A binder for this site on YoeB, a bacterial putative mRNA interferase, faced a mixed chemical problem. An exposed strand offered backbone hydrogen bonds, while the surrounding surface interleaved hydrophobic side chains with charged ones that are costly to strip of water.

Target sequence: MRILKLTLNAKQDLAHWKQTDNQRYEKIKRMLEQICISPKTGIGKPEALKYEWSGYWSRRIDKKNRLVYRFDDDFIYLAQAKGHYPSPPDELTLEDHDFNNSGNKISISK

Starting minibinder, 74 residues: MNYSKRARIKIKVFKQVIKHPKASKQMKRTARKALKLVKAGKPIPESHGILVIYGDKKIDVYIKGELLILPKNQ

Predicted structure:
Amino acid sequence: MRILKLTLNAKQDLAHWKQTDNQRYEKIKRMLEQICISPKTGIGKPEALKYEWSGYWSRRIDKKNRLVYRFDDDFIYLAQAKGHYPSPPDELTLEDHDFNNSGNKISISK
Amino acid sequence: MNYSKRARIKIKVFKQVIKHPKASKQMKRTARKALKLVKAGKPIPESHGILVIYGDKKIDVYIKGELLILPKNQ
């Protein structure tokens, strides 16, 4: 079981669901439990992303919304929990510095 | 025994849950089962409903939908 880390964008997305659609929020938490156990397999049609999102994975929350994440041996790094990619990834950077306290910025696009 | 980084974090987290005065009996019971599995190098079943979120200053621990917030530094 991996441990979950959130970007600032992912925190905002989860807060949005908790405030506006608690049923969706609970579904997303169950999906995150599965992702932490098995990042490449499970519910939501796991898909390895390409191009500027290379190294990331997605899962379907519903028609309009995706979970977007990457992982290493220890952590799941959740980048997005709302919307459909590809979108400009400005929220994947150091404002959530605990994710990349090791000195790595995740900069996508541009 | 040498544990992985994620195993060391989980061991510390579950020990904190077990002794936490606000943790329910159900949370403590599940944390004890999970701790035993981690120490044995065994997978934690999805049925335990465990999610550990490593935040800036806090660790959020969900066990079967019940939330406990822990300080990140012991």

All structures and binding outcomes here were computed, and none was checked by experiment.

In the starting model, the binder's first strand paired with the target backbone at Leu4. Its first helix lay against target Met1, Ile3, Asp74 and Phe75, and its second strand reached target Tyr25 and Lys29. Each round applied mutations to the baseline, meaning the best binder design up to that point.

## Round 1: Positions 14, 46 and 62

Phe14→Tyr, Glu46→Gly and Tyr62→Leu came together. Phe14, in the first helix, had grazed target Met1. Loop residue Glu46 had hydrogen-bonded to target Gln34 and touched Ile37, while second-strand Tyr62 had hydrogen-bonded to target Tyr25 and rested on Lys29.

The set was predicted to diminish binding sharply and was discarded. No reliable complex emerged. Losing the polar contacts may have mattered, but no single mutation could be blamed.

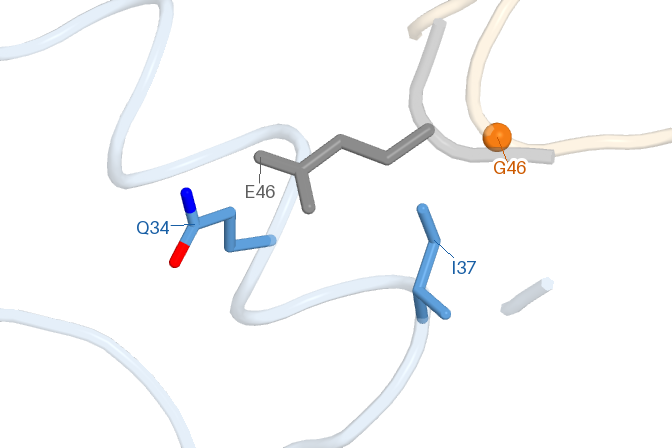
Glu46→Gly is shown near target Gln34 and Ile37, with the old side chain gray, the new residue orange and target residues blue. Only one of the repeated predictions is pictured each time, with dashes for its possible hydrogen bonds; the text follows the consensus of the predictions, so the two can differ.

## Round 2: Position 51

Leu51→Val shortened a first-strand side chain nestled among target Leu4, Leu32 and Glu33. Predicted binding fell steeply, so leucine stayed. The variant could not be placed with confidence, suggesting that the shorter, β-branched valine filled this largely hydrophobic patch poorly.

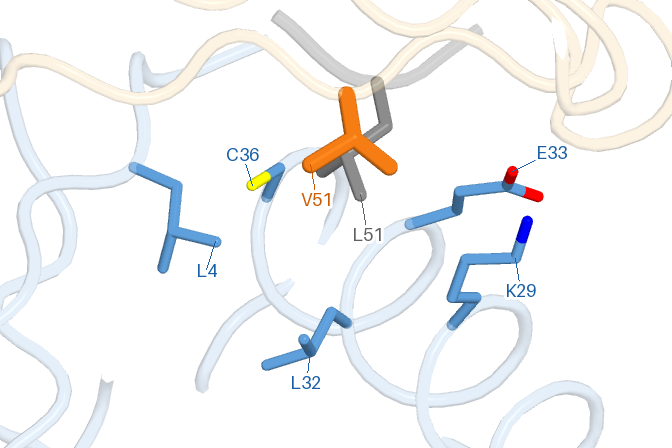
Leu51→Val is shown among target Leu4, Lys29, Leu32, Glu33 and Cys36.

## Round 3: Positions 50 and 55

Ile50→Val trimmed a first-strand residue lying on target Met1, and Gly55→Tyr enlarged a loop residue with no consistent partner. The pair was predicted to diminish binding and was dropped.

Val50 still met target Met1, Tyr55 reached target Leu6 and Lys11, and binder Tyr54 gained a backbone hydrogen bond to target Leu6. However, binder Lys10 lost target Ile3 and binder Ile44 lost target Met1, perhaps outweighing those gains.

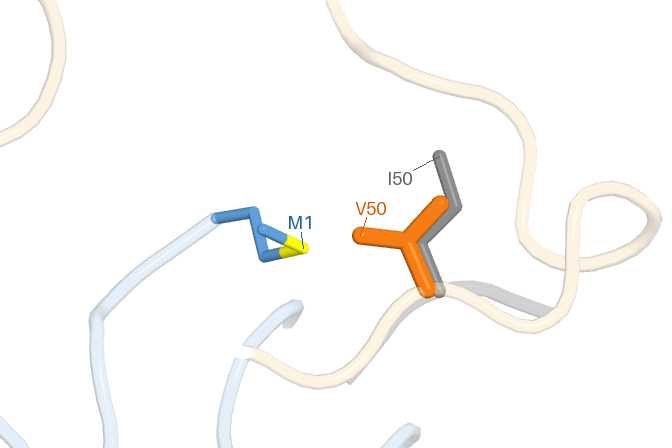
Ile50→Val is shown beside target Met1.

## Round 4: Arginine at 55

Gly55→Arg added a positive charge at the same unengaged loop position. It was predicted to diminish binding greatly and was rejected. Arg55 sat near target Lys11, where repulsion was plausible, and the binder's first helix lost contacts with target Ile3 and Phe75.

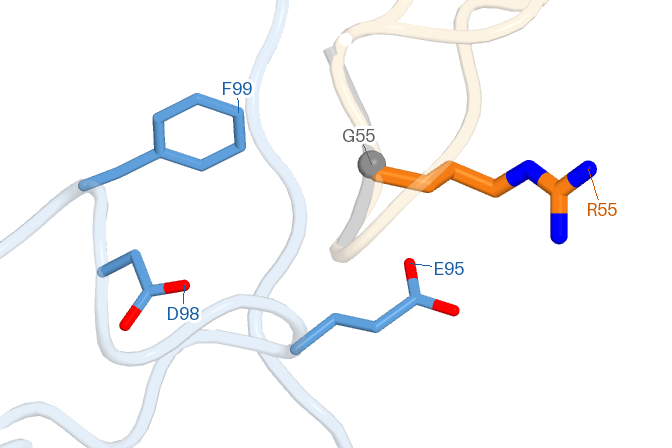
Gly55→Arg is shown with target Glu95, Asp98 and Phe99.

## Round 5: Threonine at 55

Gly55→Thr gave that glycine a small, neutral replacement. Modelled binding diminished, and the baseline stood. Thr55 only brushed target Lys11. Since aromatic, charged and small polar substitutes all fared worse, the loop may have depended on the backbone freedom of glycine.

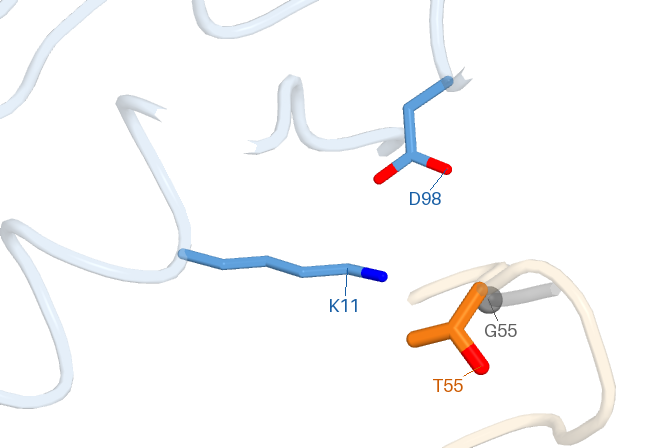
Gly55→Thr is shown with target Lys11 and Asp98.

## Round 6: Positions 9 and 62

Ile9→Tyr enlarged a first-helix residue seated on target Ile3 and Phe75, and Tyr62→Phe removed the hydroxyl that bonded to target Tyr25. A large predicted loss of binding ruled the pair out. No dependable pose was found, so crowding by Tyr9 and the missing hydroxyl both remained possible causes.

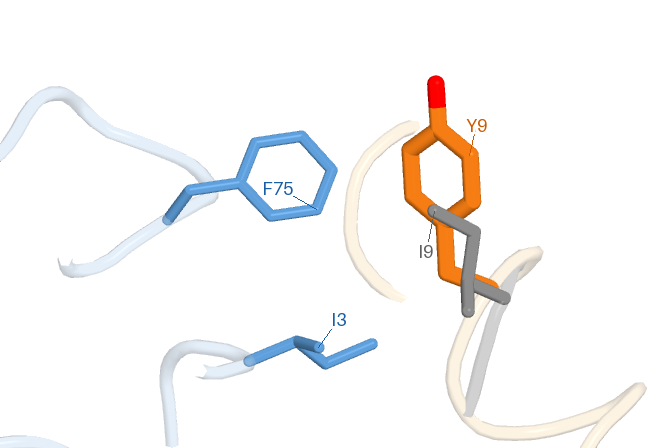
Ile9→Tyr is shown beside target Ile3 and Phe75.

## Round 7: Positions 5 and 33

Lys5→Leu altered a first-helix residue resting on target Asp74 and Phe75. Lys33→Glu reversed a charge in the second helix, where the lysine had no regular target contact. Together they were predicted to boost binding, and both entered the baseline.

Leu5 kept the same partners, and binder Glu33 remained unengaged. Leucine may have suited the phenylalanine ring better, although the change in overall charge could also have helped.

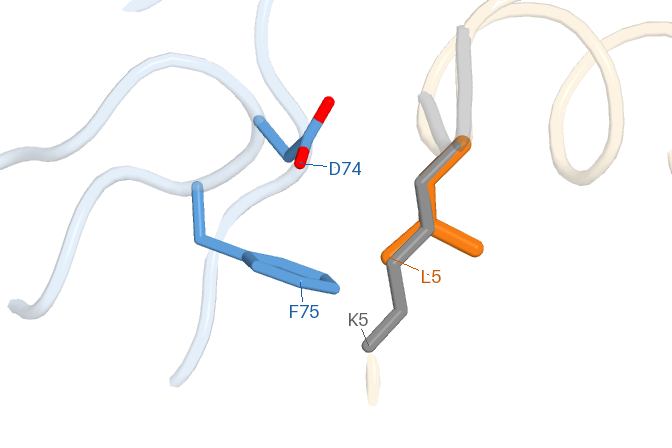
Lys5→Leu is shown against target Asp74 and Phe75.

## Round 8: Positions 46, 52 and 62

Glu46→Val, Val52→Leu and Tyr62→Asp were combined. Glu46 had met target Gln34 and Ile37, and Tyr62 target Tyr25 and Lys29. First-strand Val52 had touched target Ile3 and paired with the Leu4 backbone.

Computed binding dropped heavily, and none was kept. The binder's placement became uncertain. Lost hydrogen bonds or leucine's weaker preference for strands might have contributed.

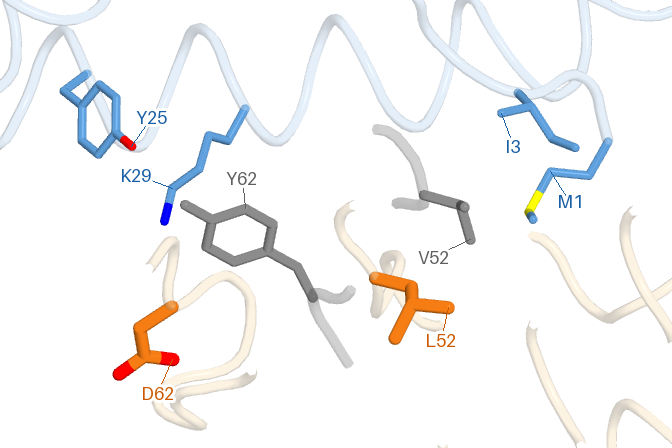
Val52→Leu and Tyr62→Asp are overlaid on the earlier pose near target Met1, Ile3, Tyr25 and Lys29.

## Round 9: Positions 6 and 51

Arg6→Val accompanied Leu51→Lys. First-helix Arg6 had lain against the like-charged target Arg2 and formed hydrogen bonds with target Asp73 and Asp74. Leu51 had occupied the patch around target Leu4 and Leu32.

These mutations were predicted to diminish binding severely and were set aside. No trustworthy complex resulted, and burying lysine's charge among leucines was a likely penalty.

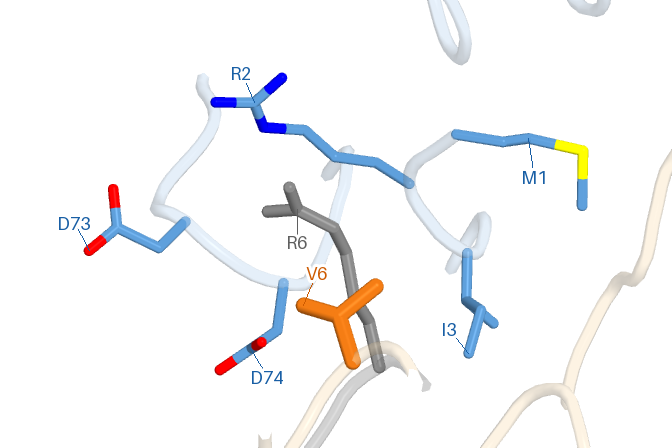
Arg6→Val is overlaid on the earlier pose near target Arg2, Asp73 and Asp74.

## Round 10: Positions 6 and 56

Arg6→Tyr replaced the same neighbour of target Arg2, Asp73 and Asp74, while Asp56→Asn neutralized a loop residue salt-bridged to target Lys11. The model predicted much weaker binding, leaving the baseline unchanged.

Tyr6 touched target Asp74 and hydrogen-bonded to the Met1 backbone, but Asn56 had no steady partner. Binder Leu5 and Ile9 both lost target Phe75, and Leu5 also lost Asp74. Either a displaced helix or the broken salt bridge could have been responsible.

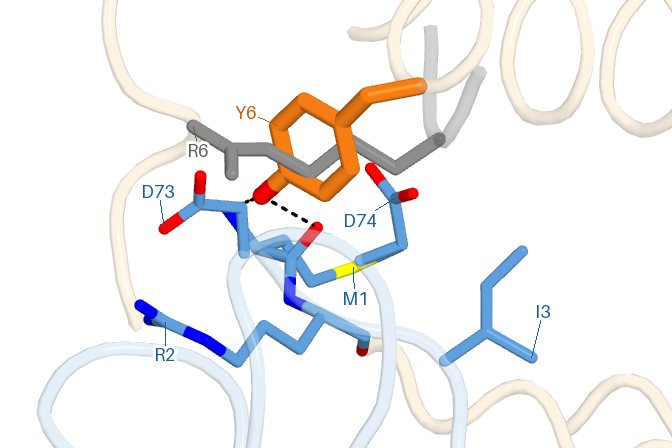
Arg6→Tyr is shown with target Met1, Arg2, Asp73 and Asp74.

## Round 11: Position 54

Tyr54→Glu changed a first-strand residue that covered target Ile3, Lys5 and Phe75 and paired with the Leu4 backbone. Predicted binding was essentially unchanged, so tyrosine remained. Glu54 preserved the backbone bond and formed a salt bridge with target Lys5, apparently compensating for the lost aromatic packing.

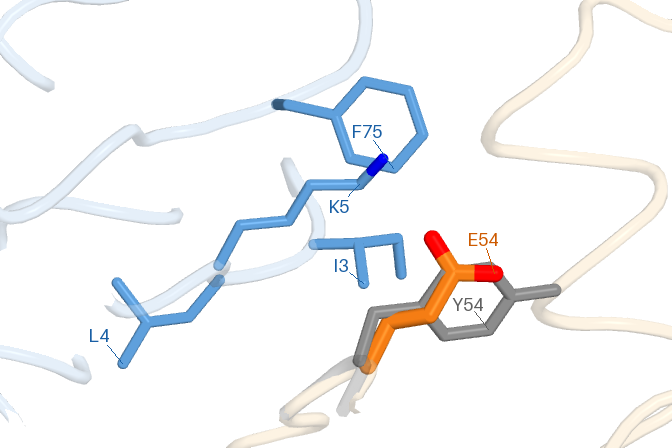
Tyr54→Glu is shown with target Ile3, Leu4, Lys5 and Phe75.

## Round 12: Positions 5, 50 and 62

Leu5→Val, Ile50→Leu and Tyr62→Phe were introduced together. Leu5 had touched target Asp74 and Phe75, Ile50 target Met1, and Tyr62 target Tyr25 and Lys29. The trio was predicted to diminish binding markedly and was not adopted.

Val5 and Leu50 kept their partners. Phe62 lost the bond to target Tyr25, and binder Tyr54 left target Phe75. These modest changes did not readily explain so large an effect.

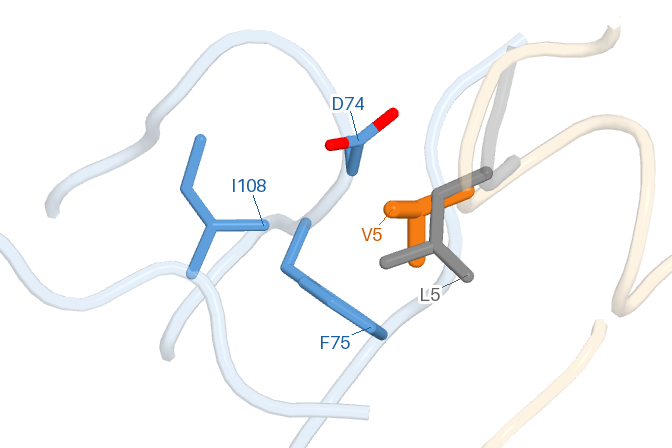
Leu5→Val is shown with target Asp74, Phe75 and Ile108.

## Round 13: Positions 46, 54 and 56

The mutations were Glu46→Arg, Tyr54→Arg and Asp56→Glu. Glu46 had bonded to target Gln34, Tyr54 had covered target Ile3, Lys5 and Phe75, and Asp56 had paired with target Lys11.

Binding was predicted to be far weaker, and the baseline held. No credible pose was available, though added positive charge near the target's lysines may have been unfavourable.

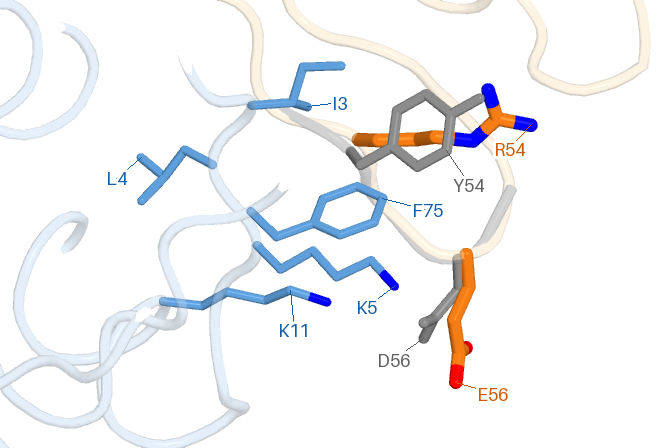
Tyr54→Arg and Asp56→Glu are overlaid on the earlier pose near target Ile3, Lys5, Lys11 and Phe75.

## Round 14: Position 6

Arg6→Ala removed the long side chain that lay beside target Arg2 and bonded to the target Asp73 backbone. This was predicted to boost binding and was carried forward.

Ala6 retained the packing and backbone hydrogen bond with target Asp74, although binder Leu5 no longer touched that residue. Relief from charge repulsion and alanine's affinity for helical structure were plausible reasons. Valine and tyrosine had also removed the charge, but they were bulkier and came with other mutations.

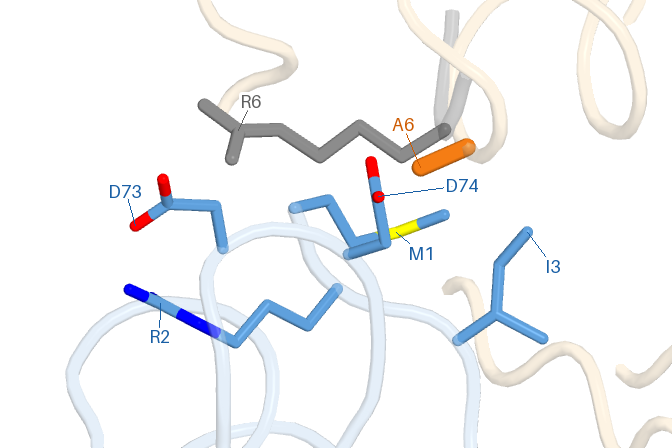
Arg6→Ala is shown near target Arg2, Asp73 and Asp74.

## Round 15: Positions 5 and 51

Leu5→Arg replaced a contact with target Phe75, and Leu51→Glu replaced those with target Leu4, Leu32 and Glu33. Expected binding diminished drastically, so both leucines stayed. The complex was not modelled reliably. Charges probably suited neither hydrophobic site, and target Glu33 might also have repelled Glu51.

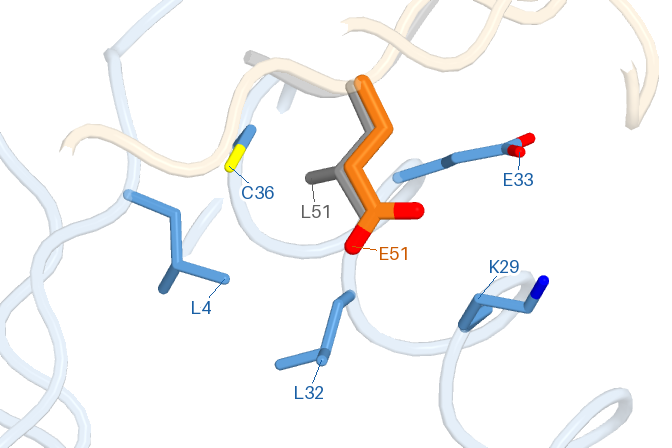
Leu51→Glu is overlaid on the earlier pose near target Leu4, Leu32 and Glu33.

## Round 16: Positions 49 and 62

Gly49→Arg changed a loop residue that skimmed target Glu33. Tyr62→Lys replaced a ring that, in this baseline, contacted only target Lys29. The pair was predicted to diminish binding strongly and was discarded.

Arg49 formed a salt bridge with target Glu33, as did Lys62 with target Glu26. Yet they also pressed against target Arg30 and Lys29, respectively, and those like charges may have cancelled the benefit.

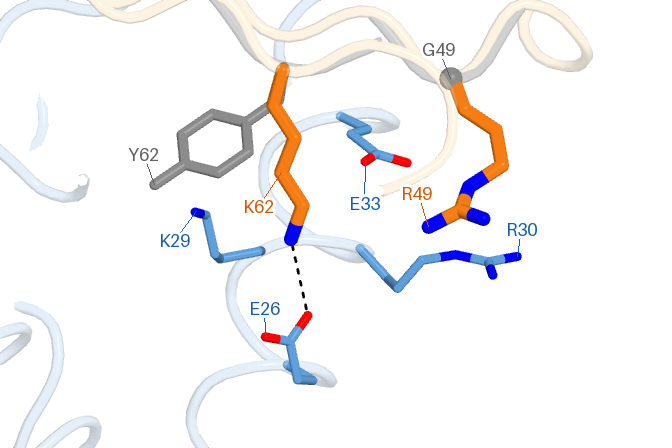
Tyr62→Lys and Gly49→Arg are shown near target Glu26, Lys29, Arg30 and Glu33, with the old binder overlaid on the new pose.

## Round 17: Positions 50 and 51

Ile50→Pro and Leu51→Phe altered adjacent strand residues, the former on target Met1 and the latter on target Leu4, Leu32 and Glu33. A steep decline in predicted binding kept both out of the baseline.

Phe51 additionally reached target Cys36, and binder Tyr62 gained a hydrogen bond to target Lys29. However, Pro50 scarcely met target Met1, binder Lys10 and Ile44 stopped packing against it, and Ala6 lost its bond to target Asp74. Proline may have distorted the strand, or the larger ring may have shifted the binder.

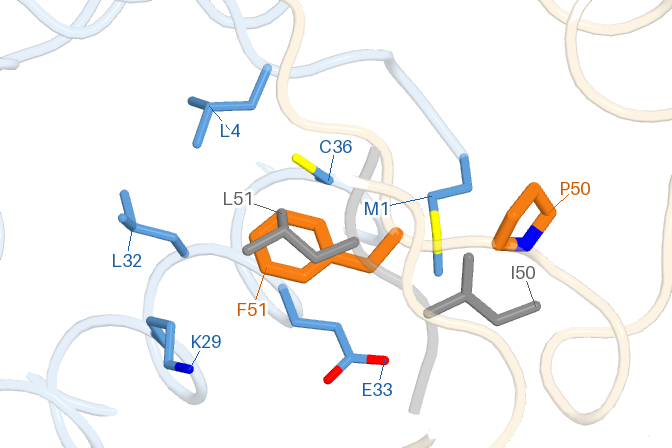
Leu51→Phe and Ile50→Pro are shown with target Met1, Leu4, Leu32, Glu33 and Cys36.

## Round 18: Positions 5 and 9

Leu5→Asp and Ile9→Asp replaced helix residues that shared target Phe75, with Ile9 also touching target Ile3. They were predicted to diminish binding substantially and were rejected.

Asp5 had no lasting contact, Asp9 only grazed its former partners, and binder Ala6 lost its bond to target Asp74. Short carboxylates were probably poor cover for this nonpolar surface.

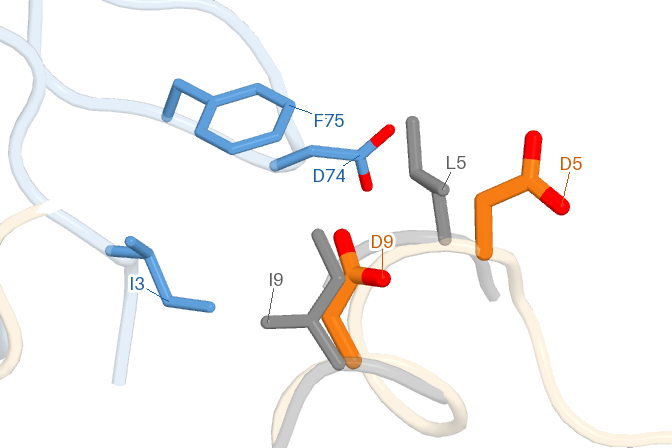
Ile9→Asp and Leu5→Asp are shown with target Ile3, Asp74 and Phe75.

## Round 19: Positions 10, 54 and 57

Lys10→Leu, Tyr54→Glu and Lys57→Asp came together. First-helix Lys10 had touched target Met1 and Ile3 and hydrogen-bonded to the Met1 backbone. Tyr54 had covered target Ile3 and Lys5 while pairing with Leu4, and loop residue Lys57 had no stable partner. The combination was predicted to boost binding and became the baseline.

Leu10 kept the packing without the hydrogen bond, Glu54 kept the strand pairing and salt-bridged to target Lys5, and Asp57 stayed unengaged. Because Tyr54→Glu alone had been neutral on an earlier baseline, the gain may have involved the hydrophobic Leu10, the reduced positive charge or the mutations acting jointly.

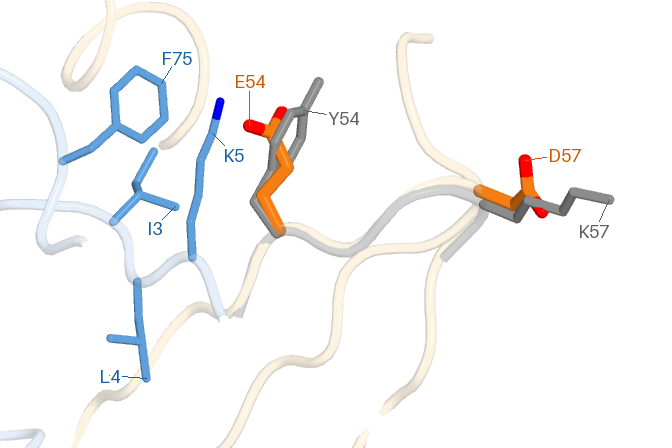
Tyr54→Glu and Lys57→Asp are shown with target Ile3, Leu4, Lys5 and Phe75.

## What the predictions favoured

The best design carried Lys5→Leu, Arg6→Ala, Lys10→Leu, Lys33→Glu, Tyr54→Glu and Lys57→Asp. It was predicted to bind far better than the starting design, with a confidently modelled interface.

Final sequence: MNYSLAARILIKVFKQVIKHPKASKQMKRTAREALKLVKAGKPIPESHGILVIEGDDKIDVYIKGELLILPKNQ

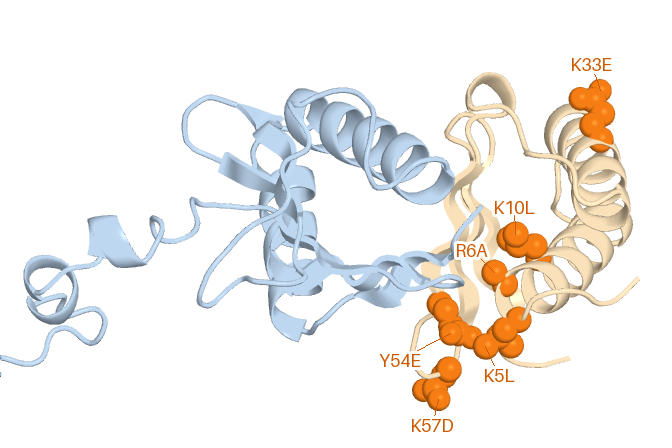
The final complex is shown with the target pale blue, the binder pale orange and the side chains that differ from the start as orange spheres.

The predictions favoured a binder strand paired with target Leu4 through positions 52 and 54, with aliphatic side chains at 50 through 53. Leucine suited position 51, where even valine alone was very costly. Position 54 accepted either tyrosine for packing or glutamate for a salt bridge with target Lys5.

On the first helix, the preferred pattern was aliphatic residues at 5, 9 and 10 over target Met1, Ile3 and Phe75, with a small alanine at 6 beside target Asp74. Glycine was preferred at 55. Binder Glu46, Asp56 and Tyr62 seemed worth retaining, although they were changed only in combinations.

The models argued against burying charges on the hydrophobic patches, disturbing the paired strand and placing positive side chains beside the target's lysines and arginines. Every accepted round made the binder less positive while preserving most of its hydrophobic contacts, whereas new contacts alone did not ensure better predicted binding.